Antibody substitutions against plipastatin synthase subunit E

The target is plipastatin synthase subunit E from Actinomycetes, possibly a single domain of it.

Target sequence: MDIATIENQIITWCRELGLKITSADDDFFACGGTSLTAVKLMNRADAQYSEDALSPDDLYERSSIAAIAATIHANLLETAPQR

Starting Fv, with the heavy chain (HC) and light chain (LC) each numbered sequentially: VH: QVQLVQSGAEVKKPGASVKVSCKASGYTGTRSLFSWVRQAPGQGLEWMGVIVNEYAAAYAQKLQGRVTMTTDTSTSTAYMELRSLRSDDTAVYYCARFSQDYFDVWGQGTTVTVSS VL: DIQMTQSPSSLSASVGDRVTITCRASEDISSFHSWYQQKPGKAPKLLIYAASNLYTGVPSRFSGSGSGTDFTLTISSLQPEDFATYYCQQDIQDITFGQGTKLEIK

Structure prediction before any mutation:
């Protein structure tokens, strides 16, 4: 799964959660994200991608939509079956 | 099926702390959100916070600084600690599973009484 | 904080009646809205989620409607086991509950 697909999914979820997102450069918290919406986003990522696909520490440290997507993408590469 | 079983009733003095436990049974698989909701006598429901895993919690703003929520995945147990207790903290404390934007499974409740 | 105001605060009705309870949010919460039933001494039970979706196992006489700020719970034909307190809930940014509506037998 490519990072652009993940990025679009994160944008969709953020909008469903009531955030005013206009681009992947937007910051989750600056656009209205709260601790509750962060928890909901992480739960959706767990259900859609993999357990712990988006950690709290990563989300709070790197909270732009692009960074969230990159975090999830990197974690999917780590948890995928290897050779 | 999931069941949530909470620890027993507590009587505390103002200024003390209380820690309520919530043990999940029948729970397997991926991360679930455990949330705490309290209800003062004769009053409505008040959300206290939610915890995703041992690292992440979101607390109601009015309780920020007084509440800590934790989990122990090895025992499938969630904990809520409320510090600096006041008489208006007297309530029944429920743990609940927060799933897809709603509370679908609730514990039996734990009565906490704060009196001088 | 988003305030959730239920109307009425209490209601007397007879078995077989159609009952309507309303909930108003102080700001637009889209469809991030749920209804719960609570009987004395018991934990709440989920009835309706996402404004209009009936939770599994809930009798079909219960229905929810609304979006934005105005939400309605309807019981189409009241049964003896429906006498309880009903709470609405929003969860768009934080979680708040309405003050409750007590439904009593007439």

All structures and effects on binding described here come from computational prediction, not measurement.

1. HC Arg31Leu is predicted to leave the stability of the complex about unchanged. In CDR-H1, arginine forms salt bridges with target Asp46 and Asp52, whereas leucine rests against target Met42 and Pro56. LC Gln93 also gains a hydrogen bond to the target's Gly18 backbone. The new contacts may roughly repay the lost charge pairing. The starting design remains the current lead.

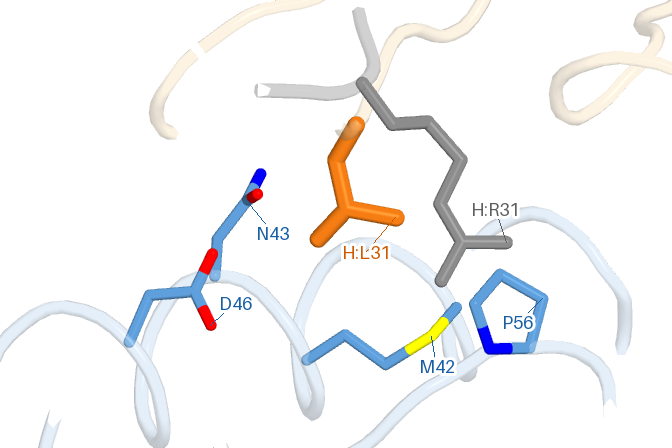
HC Arg31Leu near target Met42, Asn43, Asp46 and Pro56, with the old side chain gray, the new one orange and target residues blue. Here and below, any dashes link polar atoms that lie close in one sampled model; some don't hold up in repeat predictions, and the text doesn't count them.

2. HC Thr30Glu/Ala56Met has little predicted effect on stability. Thr30 in CDR-H1 has no consistent contact, while glutamate touches target Glu51 and brings its negative charge close to both Glu51 and Asp52. In CDR-H2, Ala56 only grazes target Pro56, but methionine reaches target Ser35 and Tyr60. Repulsion may cancel better packing, though this round cannot separate the two. Neither substitution is kept.

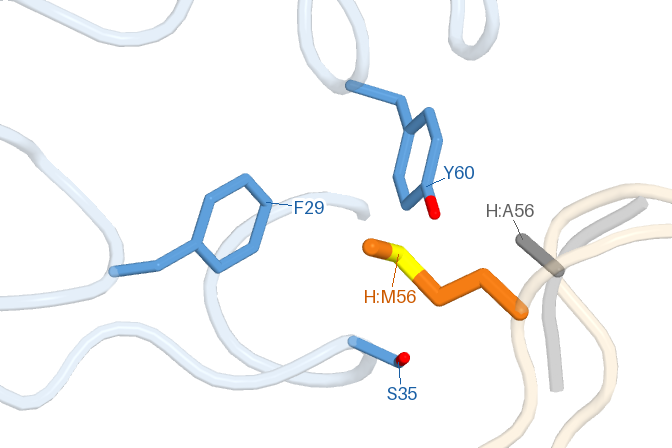
HC Ala56Met near target Phe29, Ser35 and Tyr60.

3. HC Ala58Asp is predicted to stabilize the complex greatly. Alanine in CDR-H2 simply lies against target Ser35; aspartate keeps that contact and hydrogen bonds to the serine's backbone. Ser35 sits at the start of a helix, where exposed backbone amides suit a carboxylate, a plausible reason for the gain. HC Val52 also picks up Ser35, and HC Asp101 gains a hydrogen bond to target Asn43. This variant becomes the current lead.

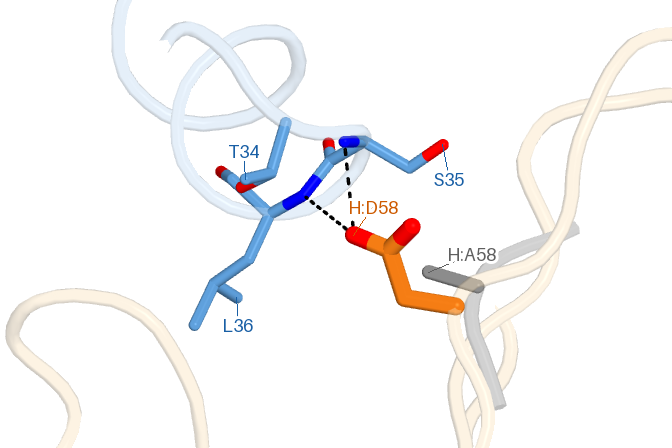
HC Ala58Asp near target Thr34, Ser35 and Leu36.

4. With HC Val52Arg, the prediction is a destabilized complex. This CDR-H2 valine nestles among target Ser35, Val39, Pro56 and Tyr60, and arginine retains only Pro56 and Tyr60. Some contacts appear elsewhere, but HC Tyr55, Ala56 and Phe98 lose their packing with target Asp57, Tyr60 and Val39, respectively. A long, charged side chain seems poorly suited to this largely nonpolar patch, and valine stays.

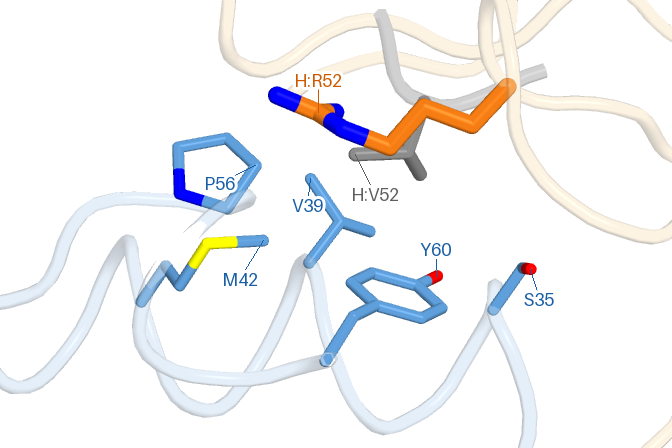
HC Val52Arg near target Ser35, Val39, Met42, Pro56 and Tyr60.

5. LC Phe32Leu is predicted to destabilize the complex. The CDR-L1 ring lies against target Leu17 and Lys40, while leucine only brushes Lys40 and Arg44. Among other shifts, HC Asp101 trades its salt bridge with target Arg44 for one with Lys40, and HC Val52 leaves target Val39. Leucine probably lacks the reach and flat surface to fill the ring's place, so phenylalanine is retained.

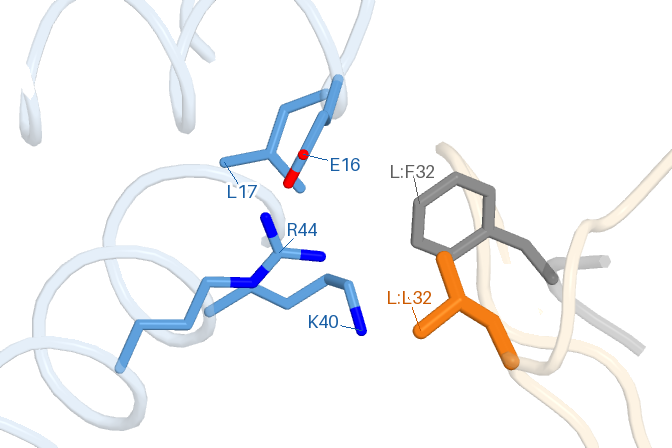
LC Phe32Leu near target Glu16, Leu17, Lys40 and Arg44.

6. For HC Leu33Thr/Phe98Trp, predicted stability barely moves. Threonine in CDR-H1 touches target Val39, as leucine does. Tryptophan in CDR-H3 keeps phenylalanine's contacts with target Leu36 and Val39 but loses Lys40, and HC Asp101 loses its salt bridge to target Arg44. Preserved nonpolar packing may be why the pair is tolerated. The current lead is unchanged.

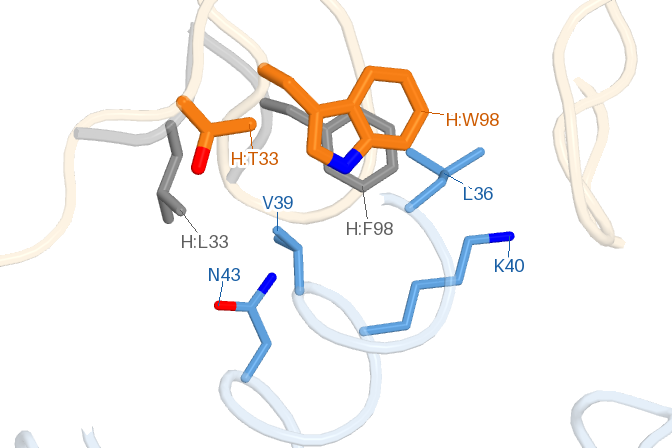
HC Leu33Thr/Phe98Trp near target Leu36, Val39, Lys40 and Asn43.

7. HC Tyr55Ile is predicted to stabilize the complex. Tyrosine in CDR-H2 hydrogen bonds to target Asp57 and leans on Asp57 and Tyr60. Isoleucine gives up the bond but extends the packing to target Pro56, and LC Phe32 gains contact with target Glu16. A close nonpolar fit on this helix appears to be worth more than a hydrogen bond that water can also supply. Ile55 joins Asp58 in the current lead.

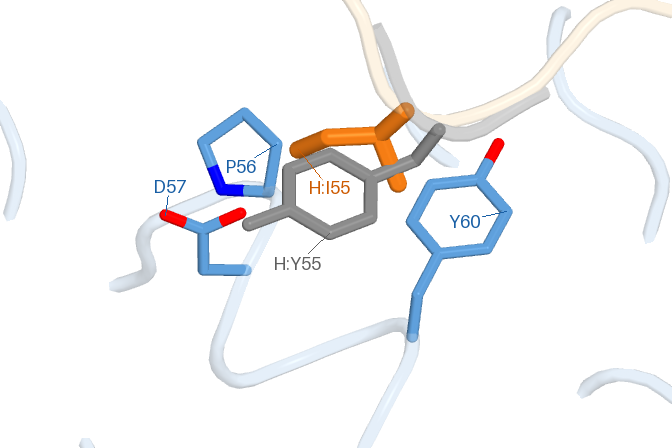
HC Tyr55Ile near target Pro56, Asp57 and Tyr60.

8. LC Gln93Leu makes no appreciable difference to predicted stability. Leucine cannot reproduce this CDR-L3 glutamine's hydrogen bond to the backbone of target Leu17, but the bond from its own backbone to target Thr34 survives. The side-chain bond therefore seems to contribute little. Glutamine stays.

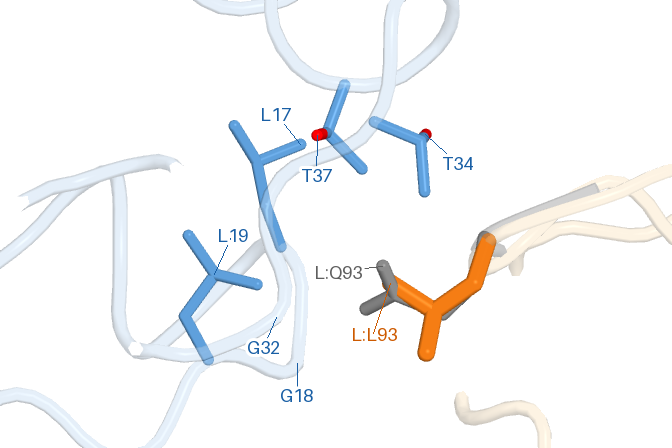
LC Gln93Leu near target Leu17, Gly18, Leu19, Gly32, Thr34 and Thr37.

9. From HC Val52Leu/Glu54Asn, the prediction is a stabilized complex. In the current lead, Val52 contacts target Val39 and Pro56; leucine instead spans Ser35, Val39 and Tyr60. Neither residue at HC position 54, also in CDR-H2, makes a lasting contact. HC Thr30 gains packing with target Asp52, and HC Leu33 with target Leu36. Leucine may fill the patch better, and removing a negative charge could also help, so neither can be credited alone. Both enter the current lead.

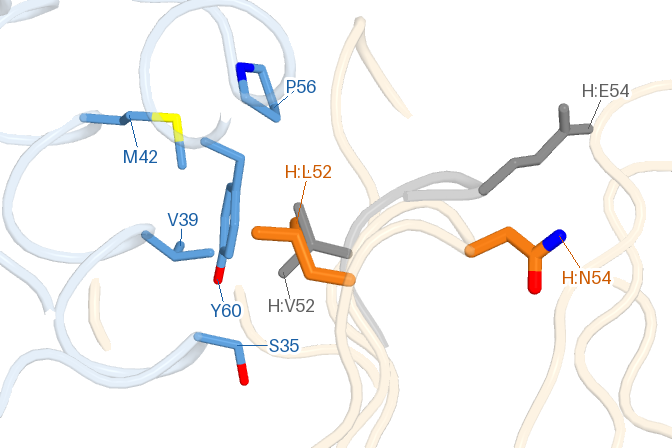
HC Val52Leu/Glu54Asn near target Ser35, Val39, Met42, Pro56 and Tyr60.

10. HC Leu52Glu is predicted to destabilize the complex. Leucine's contacts with target Ser35, Val39 and Tyr60 give way to contact with Pro56 alone. HC Thr30 lets go of target Asp52, and HC Arg31 trades a hydrogen bond to target Asn43 for one to the target's Leu54 backbone. Together with round 4, this suggests that the patch disfavors charge of either sign. Leucine is retained.

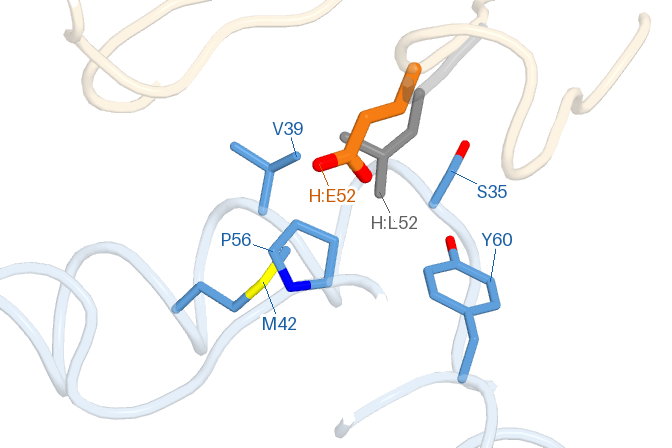
HC Leu52Glu near target Ser35, Val39, Met42, Pro56 and Tyr60.

11. LC Ile92Leu neither stabilizes nor destabilizes the predicted complex appreciably. Isoleucine in CDR-L3 only skims target Leu17, Thr37 and Lys40. With leucine, the backbone at this position hydrogen bonds to Lys40, but the added bond brings no evident benefit, and the substitution is not kept.

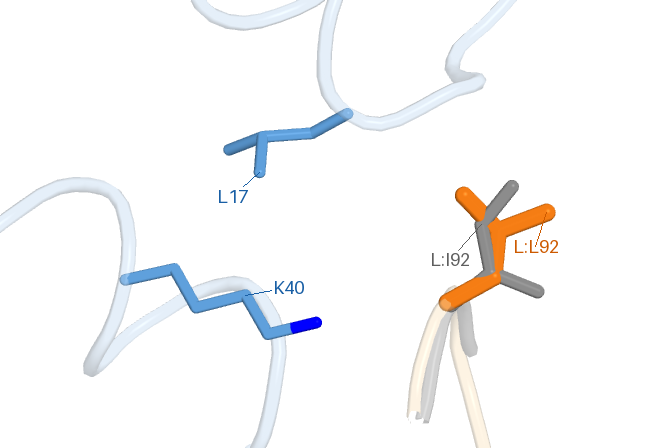
LC Ile92Leu near target Leu17 and Lys40.

12. LC Asp94Thr leaves predicted stability much as it is. Aspartate and threonine both make only glancing contact with target Leu36, so the charge at this CDR-L3 position probably matters little. HC Thr30 loses its packing with target Asp52 at no clear cost. The current lead stands.

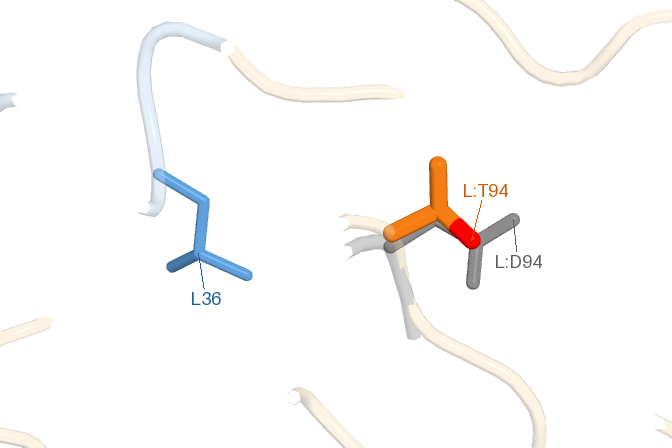
LC Asp94Thr near target Leu36.

13. Combined, LC Ile92Leu/Asp94Thr is predicted to be essentially neutral for the complex. Leu92 again replaces a faint touch with a backbone hydrogen bond to target Lys40, and Thr94, like aspartate, hardly meets target Leu36. The substitutions show no sign of reinforcing each other, and neither is carried forward.

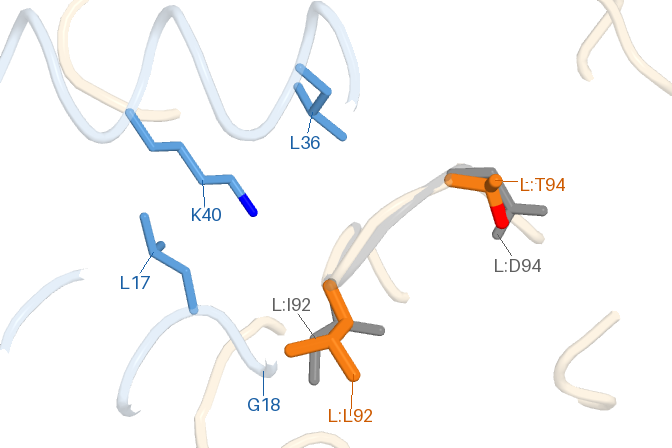
LC Ile92Leu/Asp94Thr near target Leu17, Gly18, Leu36 and Lys40.

14. HC Leu33Ile destabilizes the complex in the prediction. Leucine now covers target Ser35, Leu36 and Val39, while isoleucine, which branches closer to the backbone, reaches only Val39. Threonine branches similarly and is tolerated in round 6, but there it comes with Trp98 and replaces a leucine that touches only Val39. The cost here probably reflects the broader packing leucine has since acquired. Leucine stays.

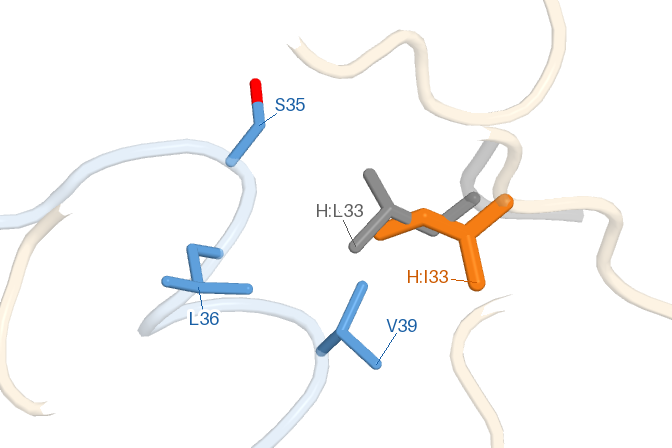
HC Leu33Ile near target Ser35, Leu36 and Val39.

15. HC Asp101Gly is predicted to destabilize the complex severely. This CDR-H3 aspartate lies against target Lys40, hydrogen bonds to Asn43 and forms a salt bridge with Arg44. Glycine holds none of these, and HC Thr30 also loses its packing with target Asp52. The basic helix face is left without this acidic partner, and glycine may loosen the loop as well. Aspartate is retained.

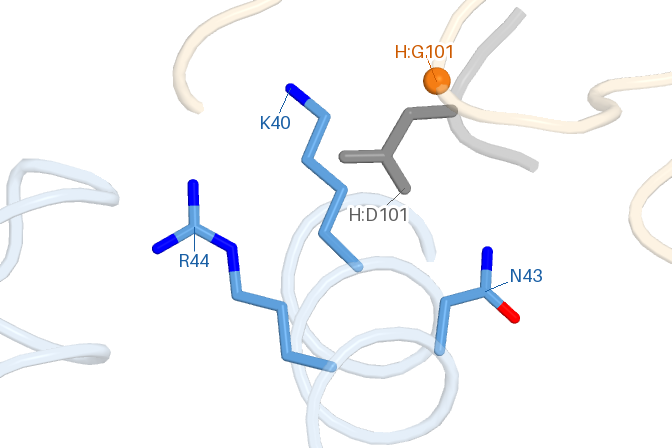
HC Asp101Gly near target Lys40, Asn43 and Arg44.

16. With LC Ile92Thr, predicted stability holds roughly steady. Isoleucine lightly touches target Leu17, Thr37 and Lys40, and threonine is just as loosely placed against Leu36, Thr37 and Lys40. Tolerance of both leucine and threonine suggests that this side chain is peripheral. The substitution is not kept.

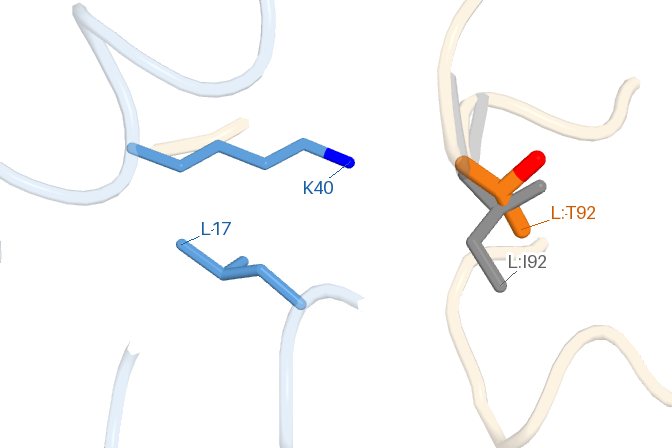
LC Ile92Thr near target Leu17 and Lys40.

The best design overall comes from round 9 and carries HC Val52Leu/Glu54Asn/Tyr55Ile/Ala58Asp, all in CDR-H2. Its complex is predicted to be far more stable than the starting one, and its interface is modelled with confidence.

Final sequences: VH: QVQLVQSGAEVKKPGASVKVSCKASGYTGTRSLFSWVRQAPGQGLEWMGVILNNIAADYAQKLQGRVTMTTDTSTSTAYMELRSLRSDDTAVYYCARFSQDYFDVWGQGTTVTVSS VL: DIQMTQSPSSLSASVGDRVTITCRASEDISSFHSWYQQKPGKAPKLLIYAASNLYTGVPSRFSGSGSGTDFTLTISSLQPEDFATYYCQQDIQDITFGQGTKLEIK

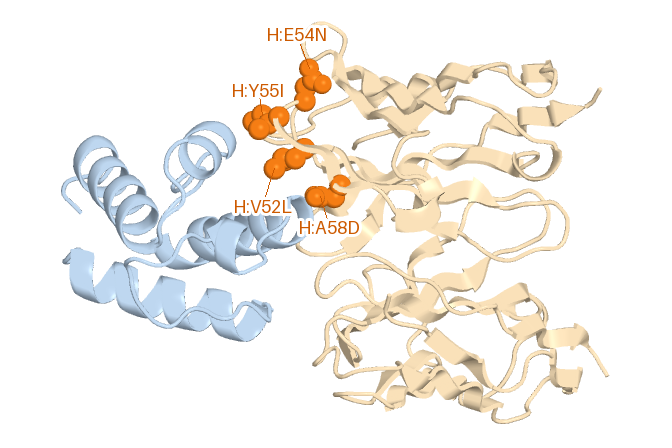
The final complex, with the target pale blue, the antibody pale orange and side chains that differ from the start as orange spheres.

Against this target, the predictions favor nonpolar packing flanked by well-placed acidic residues. Aspartate at HC 58 hydrogen bonds to target Ser35 at the start of its helix, and aspartate at HC 101 engages target Lys40, Asn43 and Arg44. LC Asp91 also pairs with Lys40, though it is not varied here. Aliphatic side chains suit the surface formed by target Ser35, Leu36, Val39, Pro56 and Tyr60: leucine at HC 33 and 52, and isoleucine at HC 55. Aromatic rings at HC 98 and LC 32 cover target Leu36 and Val39, and Leu17 and Lys40, respectively. The side chains at HC 31 and LC 92 to 94 tolerate the changes tried but yield no gain. The predictions argue against charge at HC 52, isoleucine in place of a well-packed HC Leu33, trading the LC 32 ring for leucine and, above all, stripping the side chain from HC Asp101.